Scientist: The target is an Nlp family transcriptional regulator from Magnetovibrionaceae: MAKQKDTHWWDVKAALGKKGISLSEVALRHGVSTAAIAKIKRVPNARLQSAIAEVLGAAPQDIWPSRYYVSSGRPVRPSTWLRKNNRTMRRAHVKKSEAA

The starting nanobody, numbered sequentially along its chain, is: EVQLVESGGGLVQTGGSLRLSCTASGSISLNYNMGWYRQVPGTQYELVAGIGFFGNLDYEDSVKGRFTISRDNAKNTLYLQMNSLKPEDTGMYYCAGRLSRSNRLSWGQGTQVTVSS

Modelled complex:
Amino acid sequence: MAKQKDTHWWDVKAALGKKGISLSEVALRHGVSTAAIAKIKRVPNARLQSAIAEVLGAAPQDIWPSRYYVSSGRPVRPSTWLRKNNRTMRRAHVKKSEAA
Amino acid sequence: EVQLVESGGGLVQTGGSLRLSCTASGSISLNYNMGWYRQVPGTQYELVAGIGFFGNLDYEDSVKGRFTISRDNAKNTLYLQMNSLKPEDTGMYYCAGRLSRSNRLSWGQGTQVTVSS
């Protein structure tokens, strides 16, 4: 407990659309494939998250709160984040000490 | 430097209402996530209500239907309308949010809410 929910991916895409820019254009500007940037839906990527946030005029910490530490604002490592998300997605043991 | 200033706390009886206000000093040129947090002694801060960058709302289950978060962009102010208050709502309430493109949340000093039986 302690963080607002991440923005739904469809809302991120809609916001980009309102700015007149596609995920493909963001990908092109940053030298990555459209598939690579689309992976952000499921896998953290701080550089590409910042790229999207810049277009939207937002902080990436506000778009994806779960992907950043609250106190420092630094990105959670993708491996750490995936481990937590894999437990939730696989209905692994819920650790009572990690409830917030 | 932008600062958050809370007001509107106080002592109220069970069933009563309070409206908390949080005003940002200085200019806010971008919409950011803002929220109200409360601290019960001996516990961590918990999000009571949040309003996201896109206007999405988050509420703690225990306050749903009783509390309403809103924002007045013209007044640069975040509100928390608290109705049907219960003794368990007693605590220090903080406004928090990202007021610039910094990596850190900005926190207010807090306003005390005390709900008597």

Colleague: Every structure and effect here comes from a computational model of the interface, not from measurement.

Scientist: Do the binder edits Tyr32→Asn in CDR1 and Arg98→Tyr in CDR3 impair binding?

Colleague: Yes, predicted binding is impaired. Both original residues rest against target Asp62, and Arg98 forms a salt bridge with it while touching target Ala59 and Gln61. The edited binder cannot be placed reliably. Losing the charge pair is a plausible cause, though neither edit is isolated.

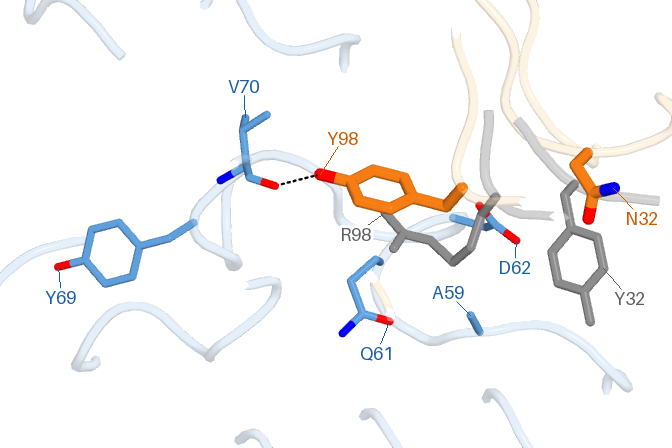
Tyr32→Asn and Arg98→Tyr near target Ala59, Gln61 and Asp62, with old side chains gray, new ones orange and target residues blue. Each close-up shows one of several predicted models, with close polar atoms joined by dashes; the text follows the consensus of the predictions, so the two can differ.

Scientist: Would Phe53→Asn in CDR2 make binding worse or better?

Colleague: Neither, by prediction. The ring lies against target Ala58, whereas asparagine only grazes Ala58, Asp62 and Ile63. A smaller, neutral side chain seems tolerable, but the starting design remains the parent sequence.

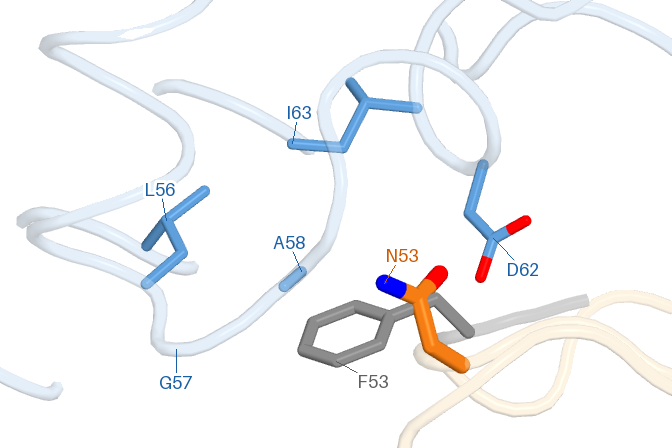
Phe53→Asn beside target Ala58, Asp62 and Ile63.

Scientist: Does Asp58→Asn in CDR2, with Arg98→Tyr, weaken or strengthen binding?

Colleague: It weakens modelled binding, leaving no dependable pose. Binder Asp58 originally hydrogen-bonds to the backbone of target Lys5. Both designs containing Tyr98 fare worse, which casts suspicion on the missing salt bridge.

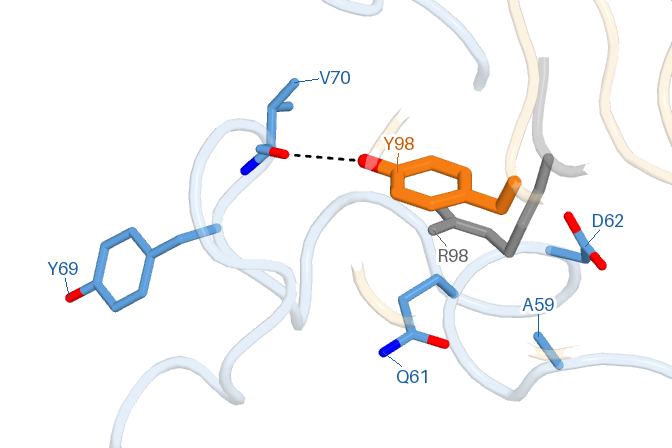
Arg98→Tyr near target Ala59, Gln61 and Asp62.

Scientist: Does Phe54→Tyr in CDR2 impair binding?

Colleague: No, binding is predicted to stay intact. Phenylalanine touches target Thr7 and Ala15. Tyrosine keeps Thr7 and trades Ala15 for a hydrogen bond to Asp11, while binder Phe53 picks up target Thr7 and Ile63. These contacts bring no net gain, so the edit is left behind.

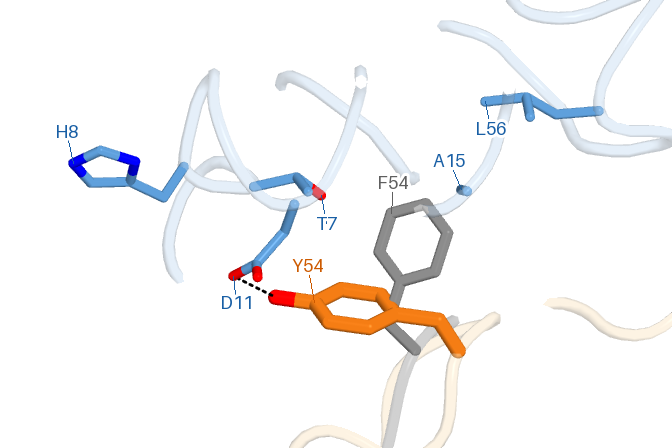
Phe54→Tyr beside target Thr7, Asp11 and Ala15.

Scientist: Hypothetically, would Asp58→Val make this a worse binder or a better one?

Colleague: Neither, in the model. Valine cannot hydrogen-bond through its side chain to target Lys5 and leans on target Ala2 instead, perhaps offsetting the loss. The parent sequence stays.

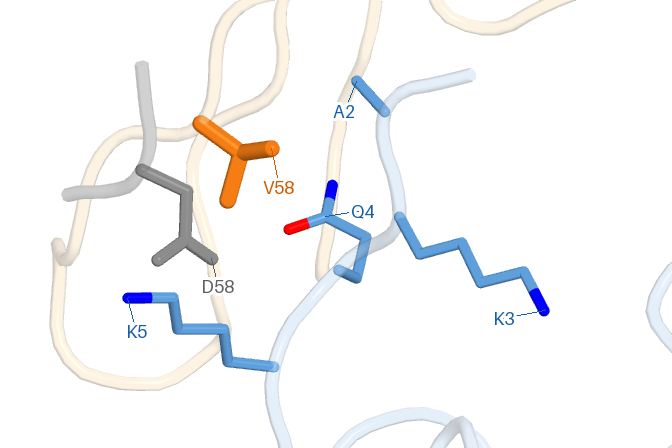
Asp58→Val alongside target Ala2 through Lys5.

Scientist: Does Asp58→Glu, with Asn103→Arg in CDR3, weaken or strengthen binding?

Colleague: It strengthens predicted binding, and both edits enter the parent sequence. The longer glutamate keeps the bond to target Lys5 and also reaches Gln4. Position 103 exchanges a hydrogen bond to target Gln61 for contact with Gly73. The gain comes despite a nearby like charge, target Arg74, and a lost backbone bond from binder Met34 to target Gln4. Neither edit can take sole credit.

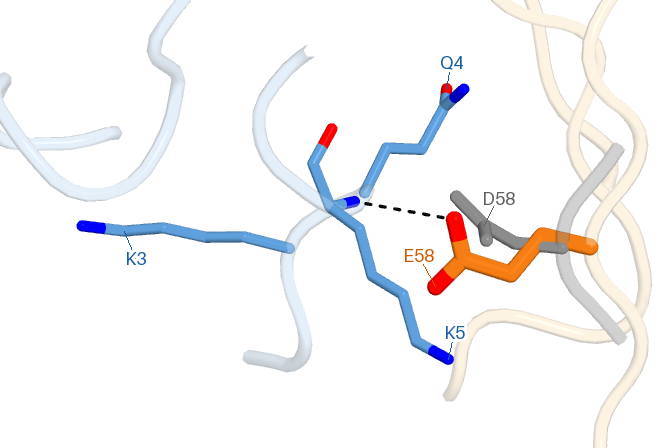
Asp58→Glu alongside target Lys3, Gln4 and Lys5.

Scientist: Does Phe54→Leu impair binding?

Colleague: No, computed binding improves greatly, and leucine is carried forward. In the parent sequence, the ring touches target Thr7, Asp11, Val12 and Ala15. Leucine retains only Ala15, but binder Phe53 gains target Asp62 and Ile63. The smaller side chain may let its neighbour settle more closely.

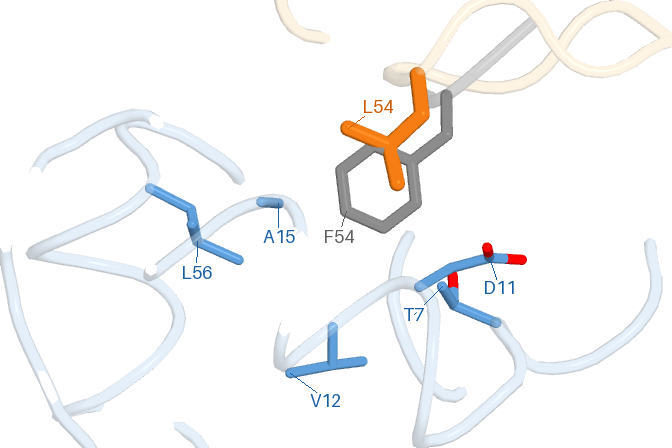
Phe54→Leu near target Thr7, Asp11, Val12 and Ala15.

Scientist: Would Met34→Thr in CDR1 and Arg104→Ser in CDR3 make binding worse or better?

Colleague: Worse, the model predicts. Either residue at 34 only brushes target Gln4. Binder Arg104 hydrogen-bonds to the backbone of target Ser71 and lies against Ser72, whereas serine scarcely reaches that loop. Losing arginine's length seems the likelier cause.

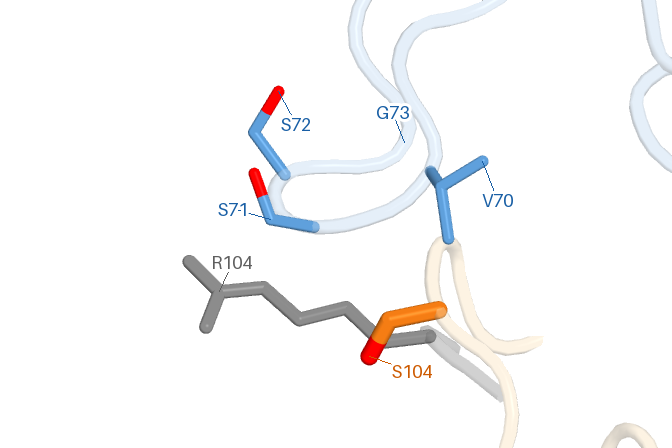
Arg104→Ser beside target Val70 through Gly73.

Scientist: Does Glu58→Leu weaken or strengthen binding?

Colleague: It sharply weakens predicted binding. Leucine still touches target Gln4 and Lys5, and binder Leu47 gains target Ala2 and Lys3, but the hydrogen bond to the Lys5 backbone disappears. Valine loses that bond harmlessly in the starting design, so the bond alone cannot explain this.

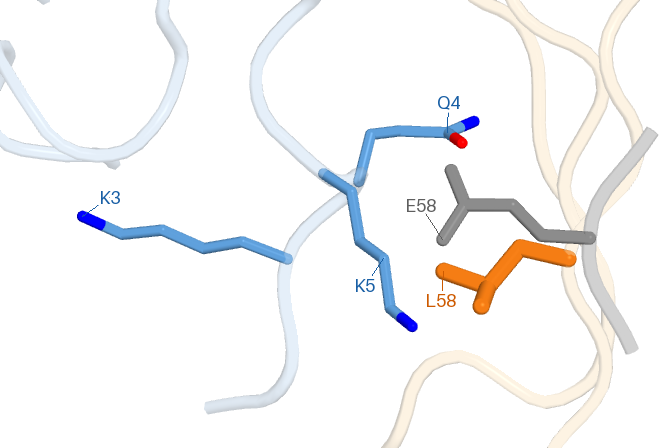
Glu58→Leu alongside target Lys3, Gln4 and Lys5.

Scientist: Does Tyr32→Phe impair binding?

Colleague: No, modelled binding holds steady, and the parent sequence is unchanged. The ring keeps target Ala59 and adds Ala58, suggesting that the hydroxyl contributes little.

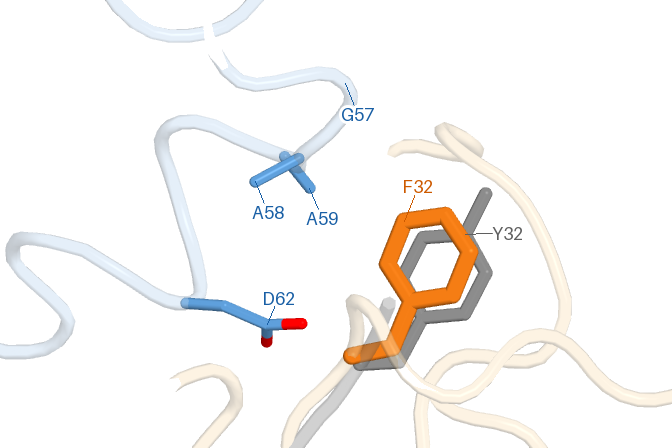
Tyr32→Phe near target Ala58, Ala59 and Asp62.

Scientist: Would Tyr32→Arg and Asn33→Tyr, both in CDR1, make binding worse or better?

Colleague: Far worse, by prediction. Arginine replaces the ring's packing against target Ala59 with glancing contacts. At 33, tyrosine preserves the binder's backbone bond to target Asp62 but loses asparagine's side-chain bond to the Asp62 backbone. That reciprocal pairing may matter, although either edit could be responsible.

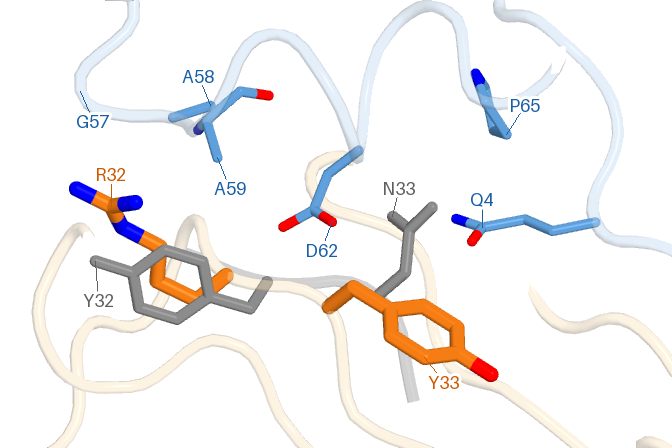
Tyr32→Arg and Asn33→Tyr near target Gln4, Ala59 and Asp62.

Scientist: Do Leu54→Gln and Arg98→Ile weaken or strengthen binding?

Colleague: They greatly weaken computed binding, and no trustworthy pose emerges. Glutamine makes the side chain that meets target Ala15 polar, while isoleucine cannot form the salt bridge to target Asp62. Both could contribute.

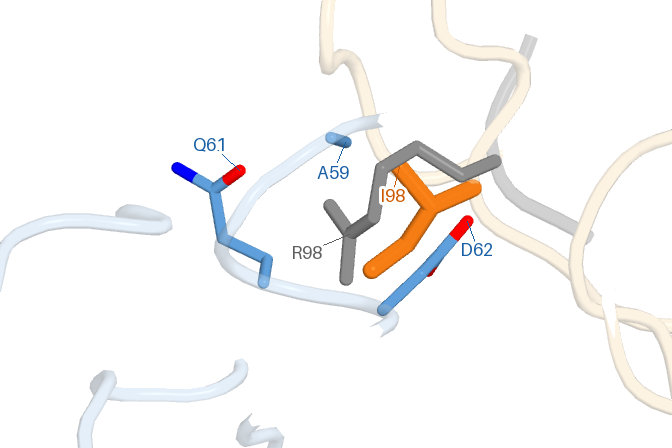
Arg98→Ile laid onto the parent sequence's pose, near target Ala59, Gln61 and Asp62.

Scientist: Do Asn33→His and Arg98→Asp impair binding?

Colleague: Yes, severely in the model, and the binder's placement becomes uncertain. Both original residues engage target Asp62. Histidine may disrupt the hydrogen bonding, and aspartate could turn attraction into repulsion.

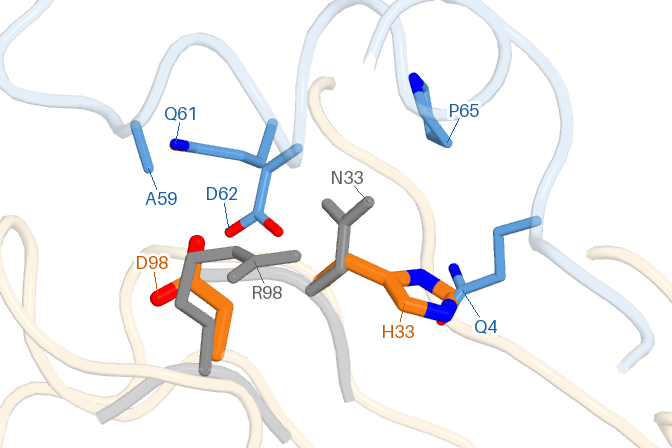
Asn33→His and Arg98→Asp laid onto the parent sequence's pose, near target Gln4, Gln61 and Asp62.

Scientist: Hypothetically, would Phe53→Asp make binding worse or better?

Colleague: Much worse, according to the prediction, with no reliable pose. The ring now lies against target Ala58, Asp62 and Ile63. Since neutral asparagine is tolerated earlier, negative charge beside Asp62 is a likely problem, though the ring may also matter more in this parent sequence.

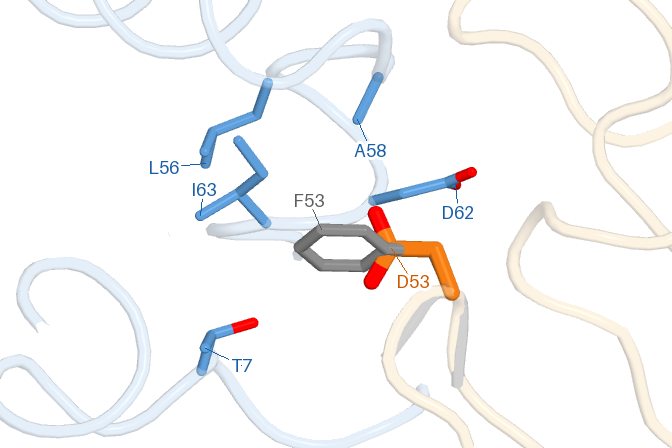
Phe53→Asp laid onto the parent sequence's pose, beside target Ala58, Asp62 and Ile63.

Scientist: Does Tyr32→Gly, with Gly52→Asn in CDR2, weaken or strengthen binding?

Colleague: It strengthens predicted binding, so both edits are kept. Position 32 gives up target Ala59 and only skims Asp62. Position 52 adds a faint contact with target Thr7 to an equally faint one with Gln4. Binder Arg101 gains target Gly57, while binder Asn33 loses target Gln4. These contacts do not clearly explain the improvement.

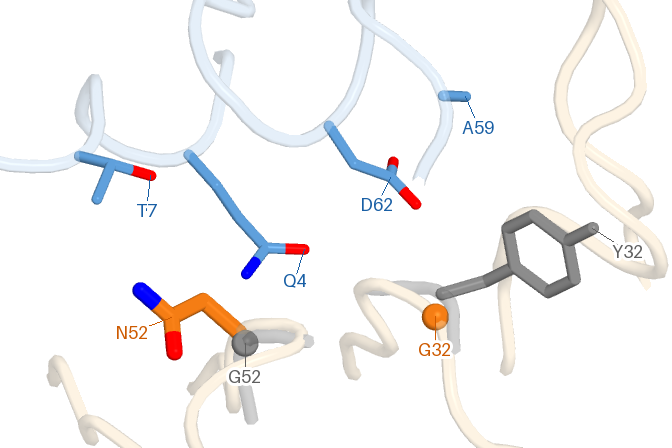
Tyr32→Gly and Gly52→Asn near target Gln4, Thr7, Ala59 and Asp62.

Scientist: Do Arg103→Asp and Arg104→Pro impair binding?

Colleague: Yes, modelled binding falls steeply. The arginines hydrogen-bond to the backbones of target Ser72 and Ser71, respectively, and neither replacement holds a lasting contact. The binder shifts, and its Arg98 loses target Gln61. Aspartate might seem suited to nearby target Arg74, but shorter reach or proline's rigid backbone may outweigh any attraction.

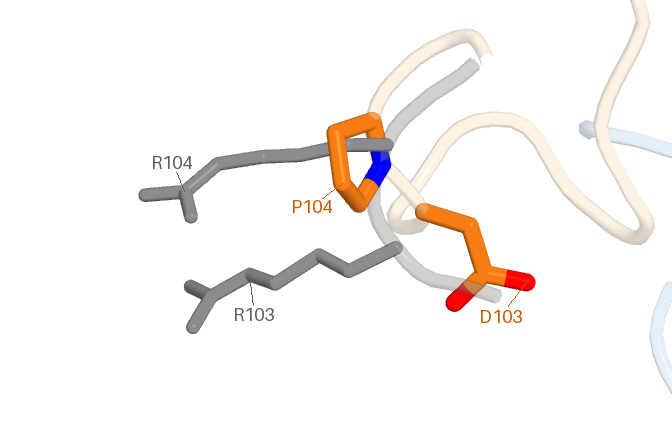
Arg103→Asp and Arg104→Pro, with the earlier binder laid onto the new pose.

Scientist: Would Leu54→Tyr make binding worse or better?

Colleague: Worse, in the prediction. Leucine now rests against target Asp11. Tyrosine keeps that contact and adds Ala15, and binder Phe53 gains target Leu56. More contact again fails to help, suggesting that a smaller aliphatic side chain fits better than a ring.

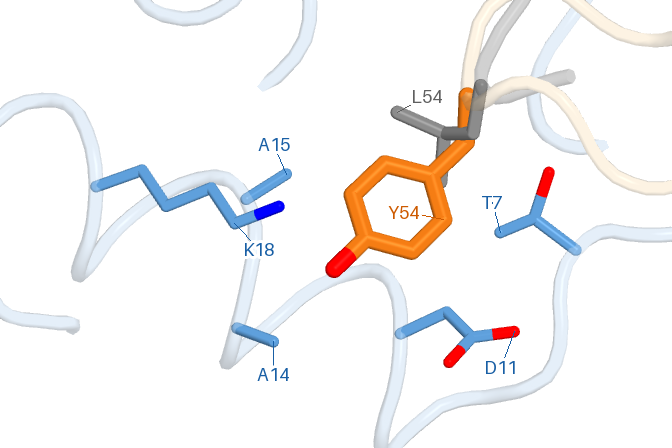
Leu54→Tyr near target Thr7, Asp11 and Ala15.

Scientist: Which design comes out best overall?

Colleague: The one carrying Tyr32→Gly, Gly52→Asn, Phe54→Leu, Asp58→Glu and Asn103→Arg. It has a confidently modelled interface and is predicted to bind far better than the start: EVQLVESGGGLVQTGGSLRLSCTASGSISLNGNMGWYRQVPGTQYELVAGINFLGNLEYEDSVKGRFTISRDNAKNTLYLQMNSLKPEDTGMYYCAGRLSRSRRLSWGQGTQVTVSS

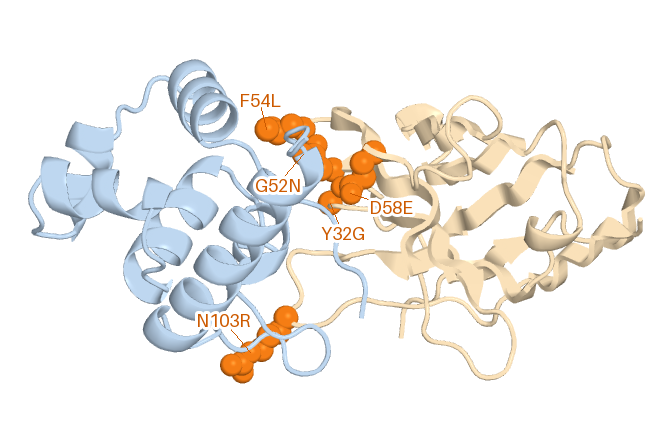
The final complex, with the target pale blue, the binder pale orange and side chains that differ from the start as orange spheres.

Scientist: What does this target want from a binder?

Colleague: The predictions favor surrounding target Asp62 with a positive Arg98, a hydrogen-bonding Asn33 and an uncharged residue at 53, although 33 and 98 are never edited alone. Leucine at 54 gives the clearest isolated gain and ends up against target Asp11, to which binder Asn56 hydrogen-bonds.

They also favor long polar side chains that reach the target's backbone: binder Glu58 for target Lys5, and binder Arg103 and Arg104 for target Ser72 and Ser71. Binder position 32 needs no ring, at least alongside Asn52.

On the binder, they argue against aspartate at 53, aromatic rings at 54, leucine at 58, and combinations that remove Asn33, Arg98 or Arg104.